# A minibinder at the strand edge of an FHA domain

How do you get hold of a protein surface that mixes exposed backbone, greasy side chains and charged loops? Backbone needs hydrogen-bond partners, hydrocarbon needs cover, and every polar group we bury has to give up water. That is the problem posed by this site on an FHA domain-containing protein from Rathayibacter.

Here is the target: MAPPSQGLVRLSFATGQHAIVTGNGLIGRQPLPDPNETFRHILAIPDPSRSLSKTHLEFGFDEGGLWVRDRWSANGSVLVAPTQAPLPLEAGRRYRAKLGSRILLSSVEMAVERVDGSAGGSGRPPITR

And here is our 63-residue starting binder: MTFEEFVRVMEKYMRETGYIMLNPENSFSEETREEFRRYYDEQKKKGGPFEDPSEVAYKIFKQ

Modelled complex:
Amino acid sequence: MAPPSQGLVRLSFATGQHAIVTGNGLIGRQPLPDPNETFRHILAIPDPSRSLSKTHLEFGFDEGGLWVRDRWSANGSVLVAPTQAPLPLEAGRRYRAKLGSRILLSSVEMAVERVDGSAGGSGRPPITR
Amino acid sequence: MTFEEFVRVMEKYMRETGYIMLNPENSFSEETREEFRRYYDEQKKKGGPFEDPSEVAYKIFKQ
Repeated sequence: MAPPSQGLVRLSFATGQHAIVTGNGLIGRQPLPDPNETFRHILAIPDPSRSLSKTHLEFGFDEGGLWVRDRWSANGSVLVAPTQAPLPLEAGRRYRAKLGSRILLSSVEMAVERVDGSAGGSGRPPITR
Repeated sequence: MTFEEFVRVMEKYMRETGYIMLNPENSFSEETREEFRRYYDEQKKKGGPFEDPSEVAYKIFKQ
């Protein structure tokens, strides 16, 4: 079986919390993978208003970087890429979430950011041994 | 076992399976704690037993 695609991205939330993600994942207020799924990251965001679905958004990596997919959420998801108009996501369809993008999971904002310094220094490749 | 001890057991289990609670305490939300409270109270009333954490998590999160 081919290994899953990987990446390195920081997902930041308006609460001041963040997650550093390297593979596929789920986001929601209480996410639960389907029985035949596995995810490297499962991100639970408290939402007392319950506008955020329990399982709301999926993400992963391919050769072009991070992609996102709405998981048939009750209130939908919106992608706001740099300099672009907001784009409501069609449920089940993958969209490119390039660095600098924001995704609104219902009213919960998530920023897609570069992880500085996580690979052994800011912008430096790990070529020193 | 107290409720707080039960919650710590469940939080530990969830973290080990890759579940990240995005809040400052890295802990279950109030909503999730209320769901675990209901299960805990029911099991204490019955006199046990508490199920395996994987079965408890599935029951609570399936809803």

The structures you will hear about are computer models, and every effect on binding is predicted from them, not measured.

At the start, binder residues 18 to 22 run alongside the target's strand at I42 to A44, while the binder's second and third helices meet the target's loops. Each step mutates the running best and is compared with it.

## The strand and the flanking helices

We begin with Y19H. The binder's tyrosine sits on its strand and rests against target P31, I42 and A44. Introducing Y19H sharply decreases predicted affinity, so we keep the starting design. The model cannot place the variant reliably. Histidine is smaller and more polar, and probably covers this nonpolar patch poorly.

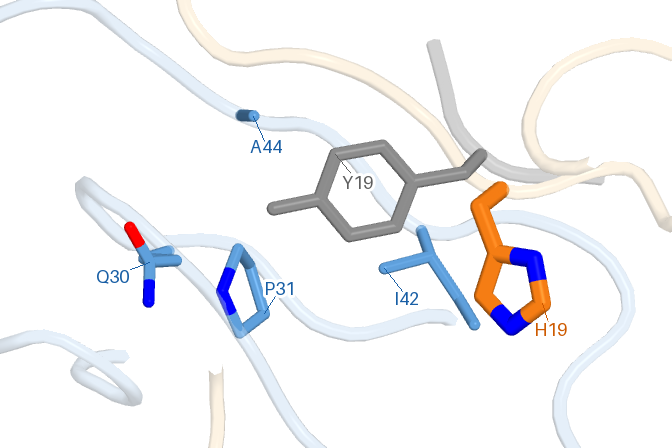
Y19H, overlaid on the earlier pose, near target Q30, P31, I42 and A44, with the old side chain gray, the new one orange and target residues blue. Throughout, dashed lines are the polar contacts of just the one model drawn; a bond that most other predictions lack is treated as absent in the text.

Next come I20L, F61Y and Q63E. Binder I20 pairs its backbone with target I42 and A44 and leans on L43. In helix 3, F61 covers target Q30 and L32, and the terminal Q63 grazes target K54. Against the running best, this variant loses heavily on predicted affinity, with no dependable pose. Leucine gives up the beta-branching that suits a strand, but we cannot separate that from the other mutations.

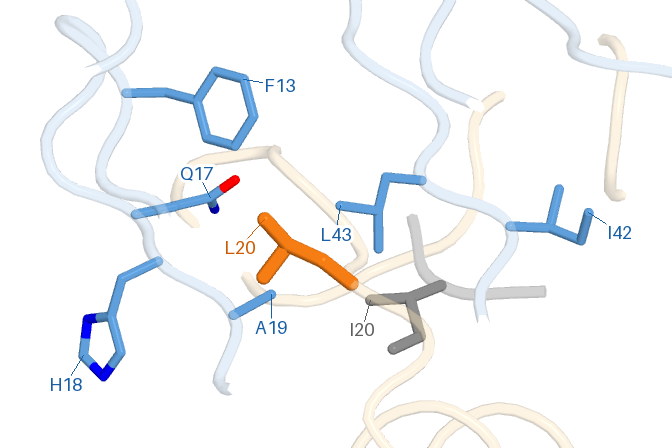
I20L among target F13, Q17, H18, A19, I42 and L43.

Now take I20Y, E31I and I60V. Besides the strand-pairing I20, these replace helix 2's E31, which forms salt bridges with target R29 and R50, and helix 3's I60, which brushes target Q30. The expected effect on affinity is strongly detrimental, and the binding geometry becomes uncertain. Isoleucine cannot answer the arginines' charge, and tyrosine may crowd the strand; either could contribute.

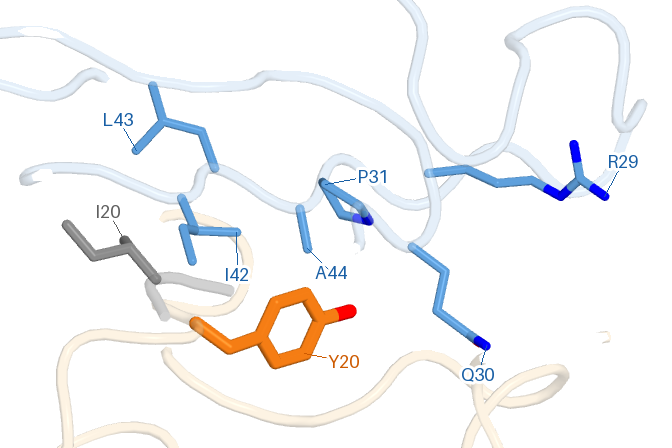
I20Y, overlaid on the earlier pose, with target R29, Q30, P31 and I42 to A44.

The following step combines E31N, E35N and F61I. Binder E31 holds the target arginines, its helix neighbour E35 hydrogen-bonds to target Q30, and F61 lies over Q30 and L32. Introducing them greatly lowers predicted affinity. No credible complex emerges, perhaps because the helices lose negative charge and a flat aromatic face at once.

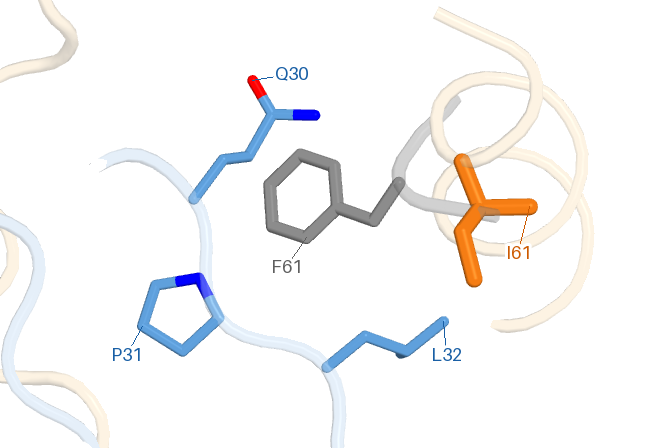
F61I, overlaid on the earlier pose, beside target Q30, P31 and L32.

Then we have P24Y, E31N and F61R. Binder P24, in the loop after the strand, just reaches target Q17; E31 and F61 hold the same target loops as before. This variant falls far behind the running best on computed affinity, without a settled pose. Removing an acid and adding an arginine plausibly suits this basic region badly, though the lost proline may matter too.

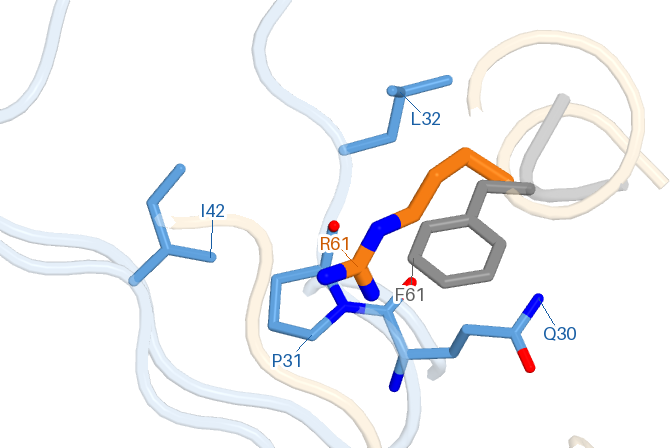
F61R, overlaid on the earlier pose, near target Q30, P31, L32 and I42.

## The loop beyond the strand

Consider Y19K, L22Y and T32Q. Binder Y19 covers the patch around target P31. L22 nestles among target F13, Q17, L43 and I45 while bonding to the backbone of A44, and helix 2's T32 hydrogen-bonds to target Q30. The predicted effect is severely detrimental, and we get no trustworthy placement. A charge on one nonpolar patch and a bulky ring in another are both reasonable suspects.

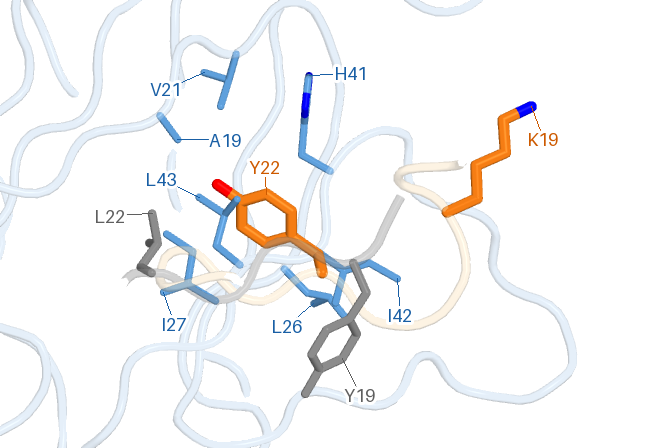
L22Y and Y19K, overlaid on the earlier pose, with target A19, V21, L26, I27 and H41 to L43.

What about P24D alone? The binder's proline makes only glancing contact with target Q17. Introducing aspartate decreases predicted affinity, and the pose becomes unreliable. So small a contact hardly explains that. Proline restricts the backbone, and it may help hold this loop in shape.

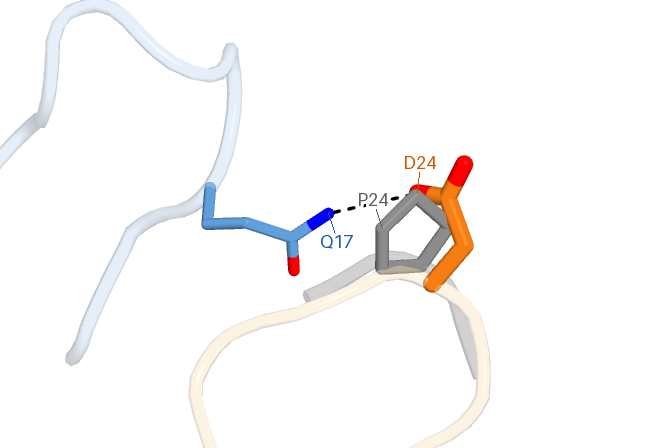
P24D next to target Q17.

Now Y19V, L22Y and S29T go in together. Binder Y19 and L22 occupy their nonpolar patches, and the loop residue S29 rests on target P46. Against the running best, the variant loses by a wide predicted margin, with no convincing pose. Valine may be too short and tyrosine too large, but neither is tested alone. We still have the starting design.

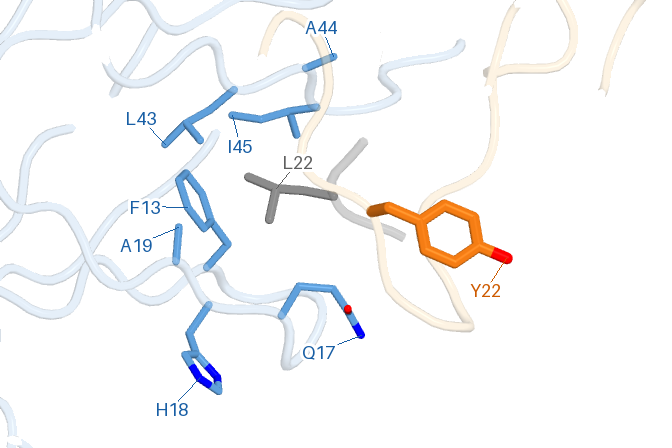
L22Y, overlaid on the earlier pose, among target F13, Q17 to A19 and L43 to I45.

## Strand side chains and the charged loops

Our next mutation is M21F, at a binder strand position that only skims target A44. The expected effect on affinity is beneficial, and this becomes the running best. Phenylalanine also only skims A44, but binder Y19 gains a hydrogen bond to the backbone of target P31. The benefit may be indirect, with the stiffer side chain settling the strand.

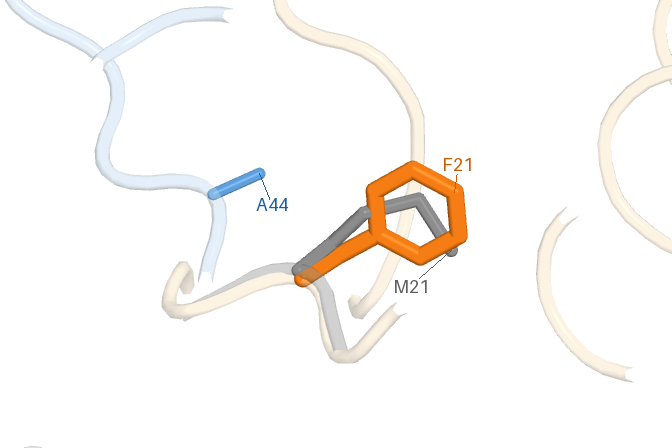
M21F beside target A44.

On that background we try E31L, I60T and K62M. Binder E31 pairs with target R29 and R50, and I60 lightly touches target Q30 and K54. K62, in helix 3, lies against target L32 and forms a salt bridge with D34. Introducing the set cuts predicted affinity drastically and leaves the pose in doubt. Losing charge pairs on both helices is a likely reason, with the shares unknown.

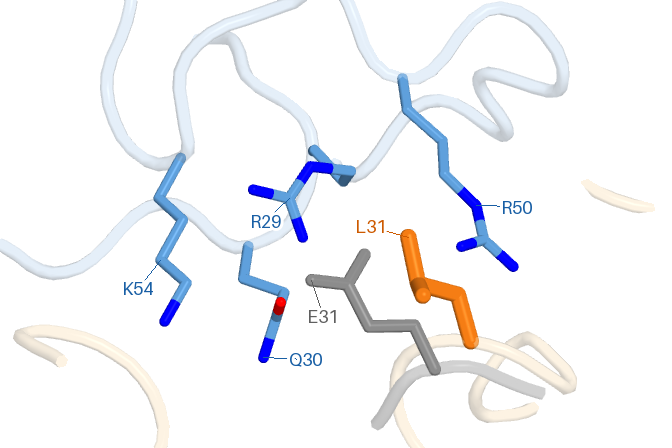
E31L with target R29, Q30, R50 and K54.

Y19F asks about a single hydroxyl. The binder's tyrosine now hydrogen-bonds to target P31 and contacts P31, I42 and A44. Against the running best, Y19F loses on predicted affinity. The phenylalanine keeps only I42, and a salt bridge between binder E35 and target K54 also disappears. The hydroxyl seems to tether the ring over its patch, so we keep tyrosine.

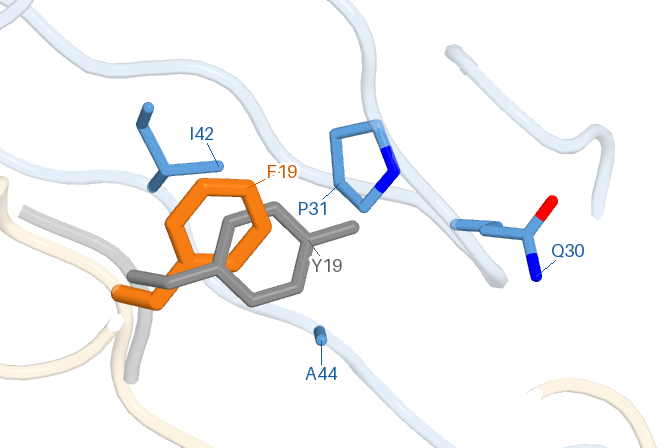
Y19F near target Q30, P31, I42 and A44.

Next are I20W, S29F and K62W. Binder I20 pairs with the target strand, S29 meets target P46, and K62 engages target L32 and D34. The computed effect on affinity is highly detrimental, and no pose stands out. These large rings may not fit, and tryptophan cannot replace lysine's salt bridge.

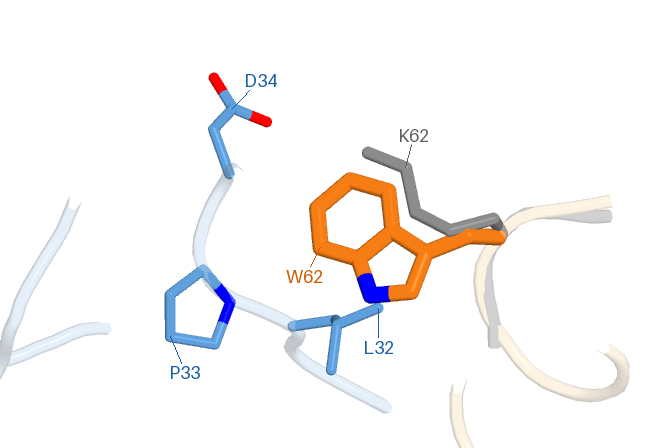
K62W, overlaid on the earlier pose, by target L32, P33 and D34.

## The loops at either end of the strand

We turn to N23G. This binder asparagine rests on target P46 and makes a backbone hydrogen bond to target Q17. Introducing glycine increases predicted affinity, and we carry it forward. The bond to Q17 survives, while the P46 contact goes, as does binder I20's packing on target L43. The contacts do not explain the gain; perhaps glycine lets the loop turn with less strain.

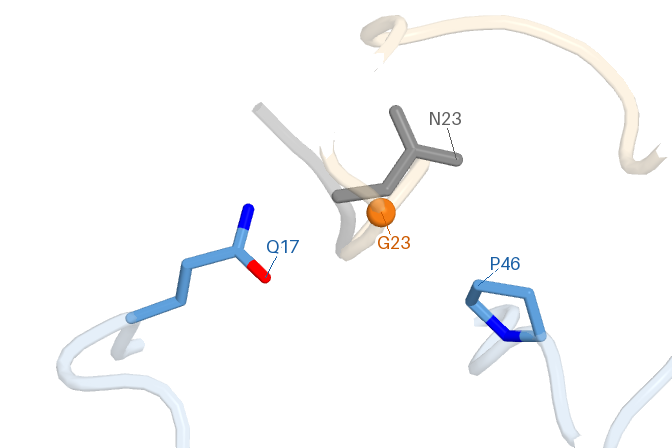
N23G with target Q17 and P46.

At the strand's other end comes G18Q. The binder's glycine pairs through its backbone with target I42. This variant trails the running best badly on predicted affinity. Yet glutamine keeps that bond and reaches target R40, while binder I20 regains target L43 and binder I60 bonds through backbone to target Q30. More contact need not mean a better design. Possibly this position needs backbone angles that favor glycine.

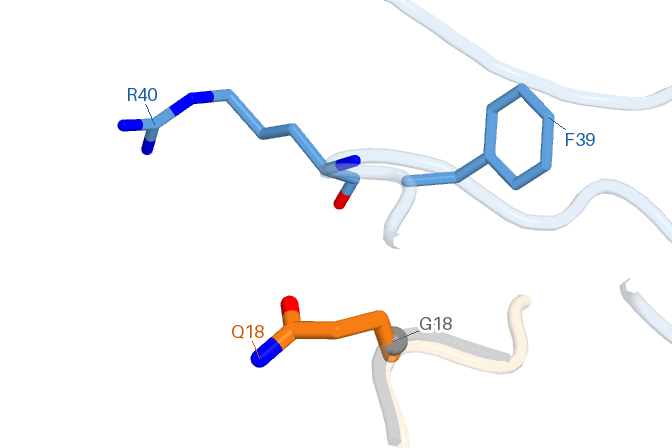
G18Q near target F39 and R40.

## The rim of the interface

Here are E35S, A57L and Q63N. Binder E35 hydrogen-bonds to target Q30 and pairs with K54; helix 3's A57 grazes target L32, and Q63 grazes target K54. The expected effect is beneficial, giving a new running best. Serine keeps the Q30 bond without the salt bridge, leucine still only grazes L32, and N63 makes a backbone hydrogen bond to K54. Elsewhere, binder N26 bonds to target Q17, binder I20 and E31 pick up target L43 and Q30 respectively, and binder Y19 leaves target A44. The interface may reseat slightly, but no single mutation earns the credit.

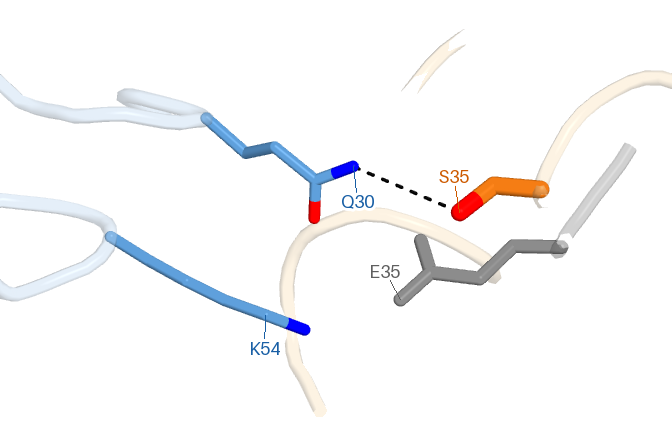
E35S beside target Q30 and K54.

Then come F21M, N26Y and S35E. Binder F21 brushes target Q17 and A44, the loop residue N26 hydrogen-bonds to target Q17, and S35 to target Q30. Introducing them steeply reduces predicted affinity, and the model loses track of the pose. Methionine and glutamate were both compatible with earlier poses, so suspicion falls on the bulky tyrosine, although it is not isolated.

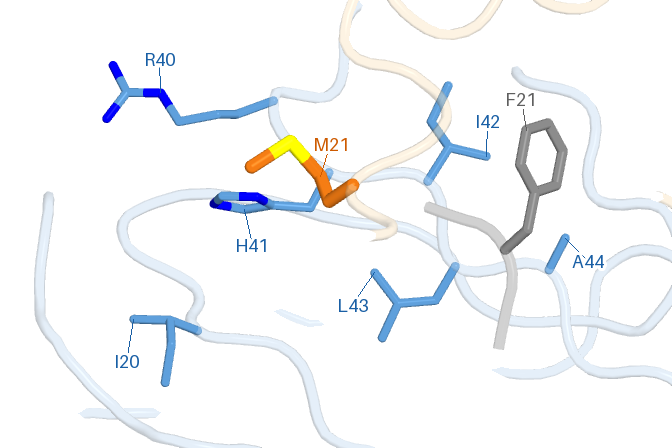
F21M, overlaid on the earlier pose, with target I20 and R40 to A44.

Now consider T17Q, F28I and D52S. Binder T17, in helix 1, is at the fringe of target F39 and I42; the loop residues F28 and D52 have no consistent target partner. Against the running best, this variant wins on predicted affinity, and we adopt it. The contacts at these positions are essentially unchanged and offer no explanation. The effect may lie within the binder's own fold.

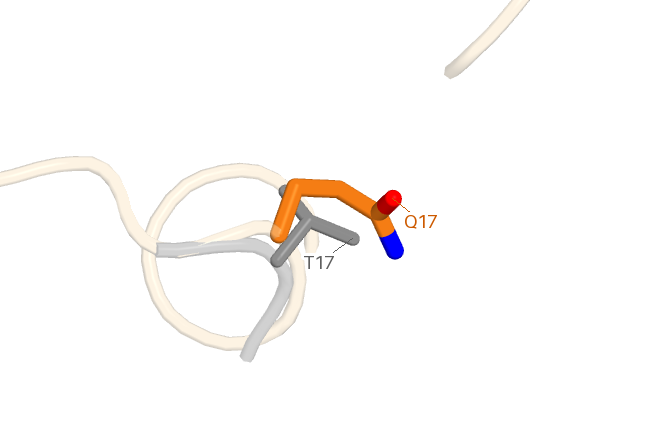
T17Q, with no target residue close enough to be drawn.

We also try L22R, E34K and I60N. Binder L22 sits against target F13, L43 and I45 and bonds to A44's backbone. Helix 2's E34 has no regular partner, and I60 makes a backbone hydrogen bond to target K54. The predicted effect is strongly detrimental, with no reliable pose, so the running best stands. Burying arginine among hydrophobic residues would be costly, though the other mutations may contribute.

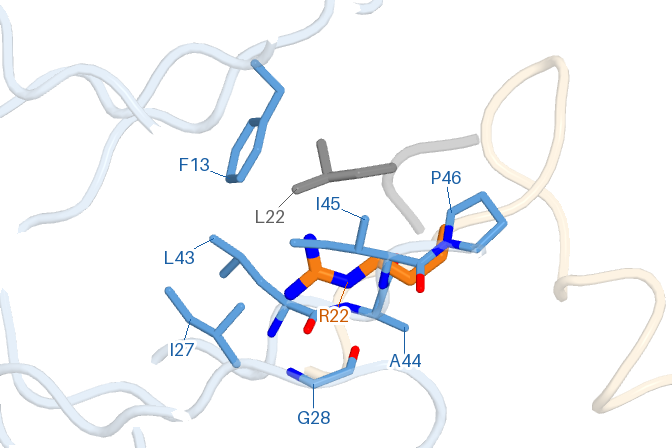
L22R, overlaid on the earlier pose, among target F13, I27, G28 and L43 to P46.

## The whole interface

The best design overall carries T17Q, M21F, N23G, F28I, E35S, D52S, A57L and Q63N. It has a confidently modelled interface and is predicted to bind far better than the start.

Its sequence is: MTFEEFVRVMEKYMREQGYIFLGPENSISEETRESFRRYYDEQKKKGGPFESPSEVLYKIFKN

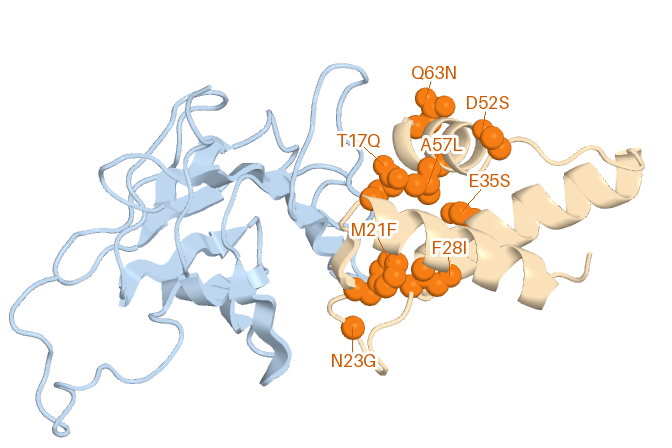
The final complex, with the target pale blue, the binder pale orange and side chains that differ from the start as orange spheres.

So what does this target want? The predictions favor backbone pairing from binder G18, I20 and L22 to target I42 and A44. Single mutations support glycine at binder positions 18 and 23, phenylalanine at 21, proline at 24, and tyrosine at 19, where it both covers and hydrogen-bonds to target P31.

With evidence only from combined mutations, they favor medium aliphatic side chains at binder 20 and 22 for the patch of target F13, L43 and I45, an acid at 31 facing target R29 and R50, and phenylalanine at 61 over target Q30 and L32. Small polar residues complete the rim: binder N26 meets target Q17, S29 meets P46, and T32 meets Q30. Helix 3 adds Y58 against target L32, and the backbones of binder I60 and N63 bond to target K54.

The predictions argue against putting charge or extra bulk at binder 22, large rings at 20, a neutral residue at 31, or a substitute for the tyrosine at 19. They favor leaving these central contacts intact and adjusting the residues around them.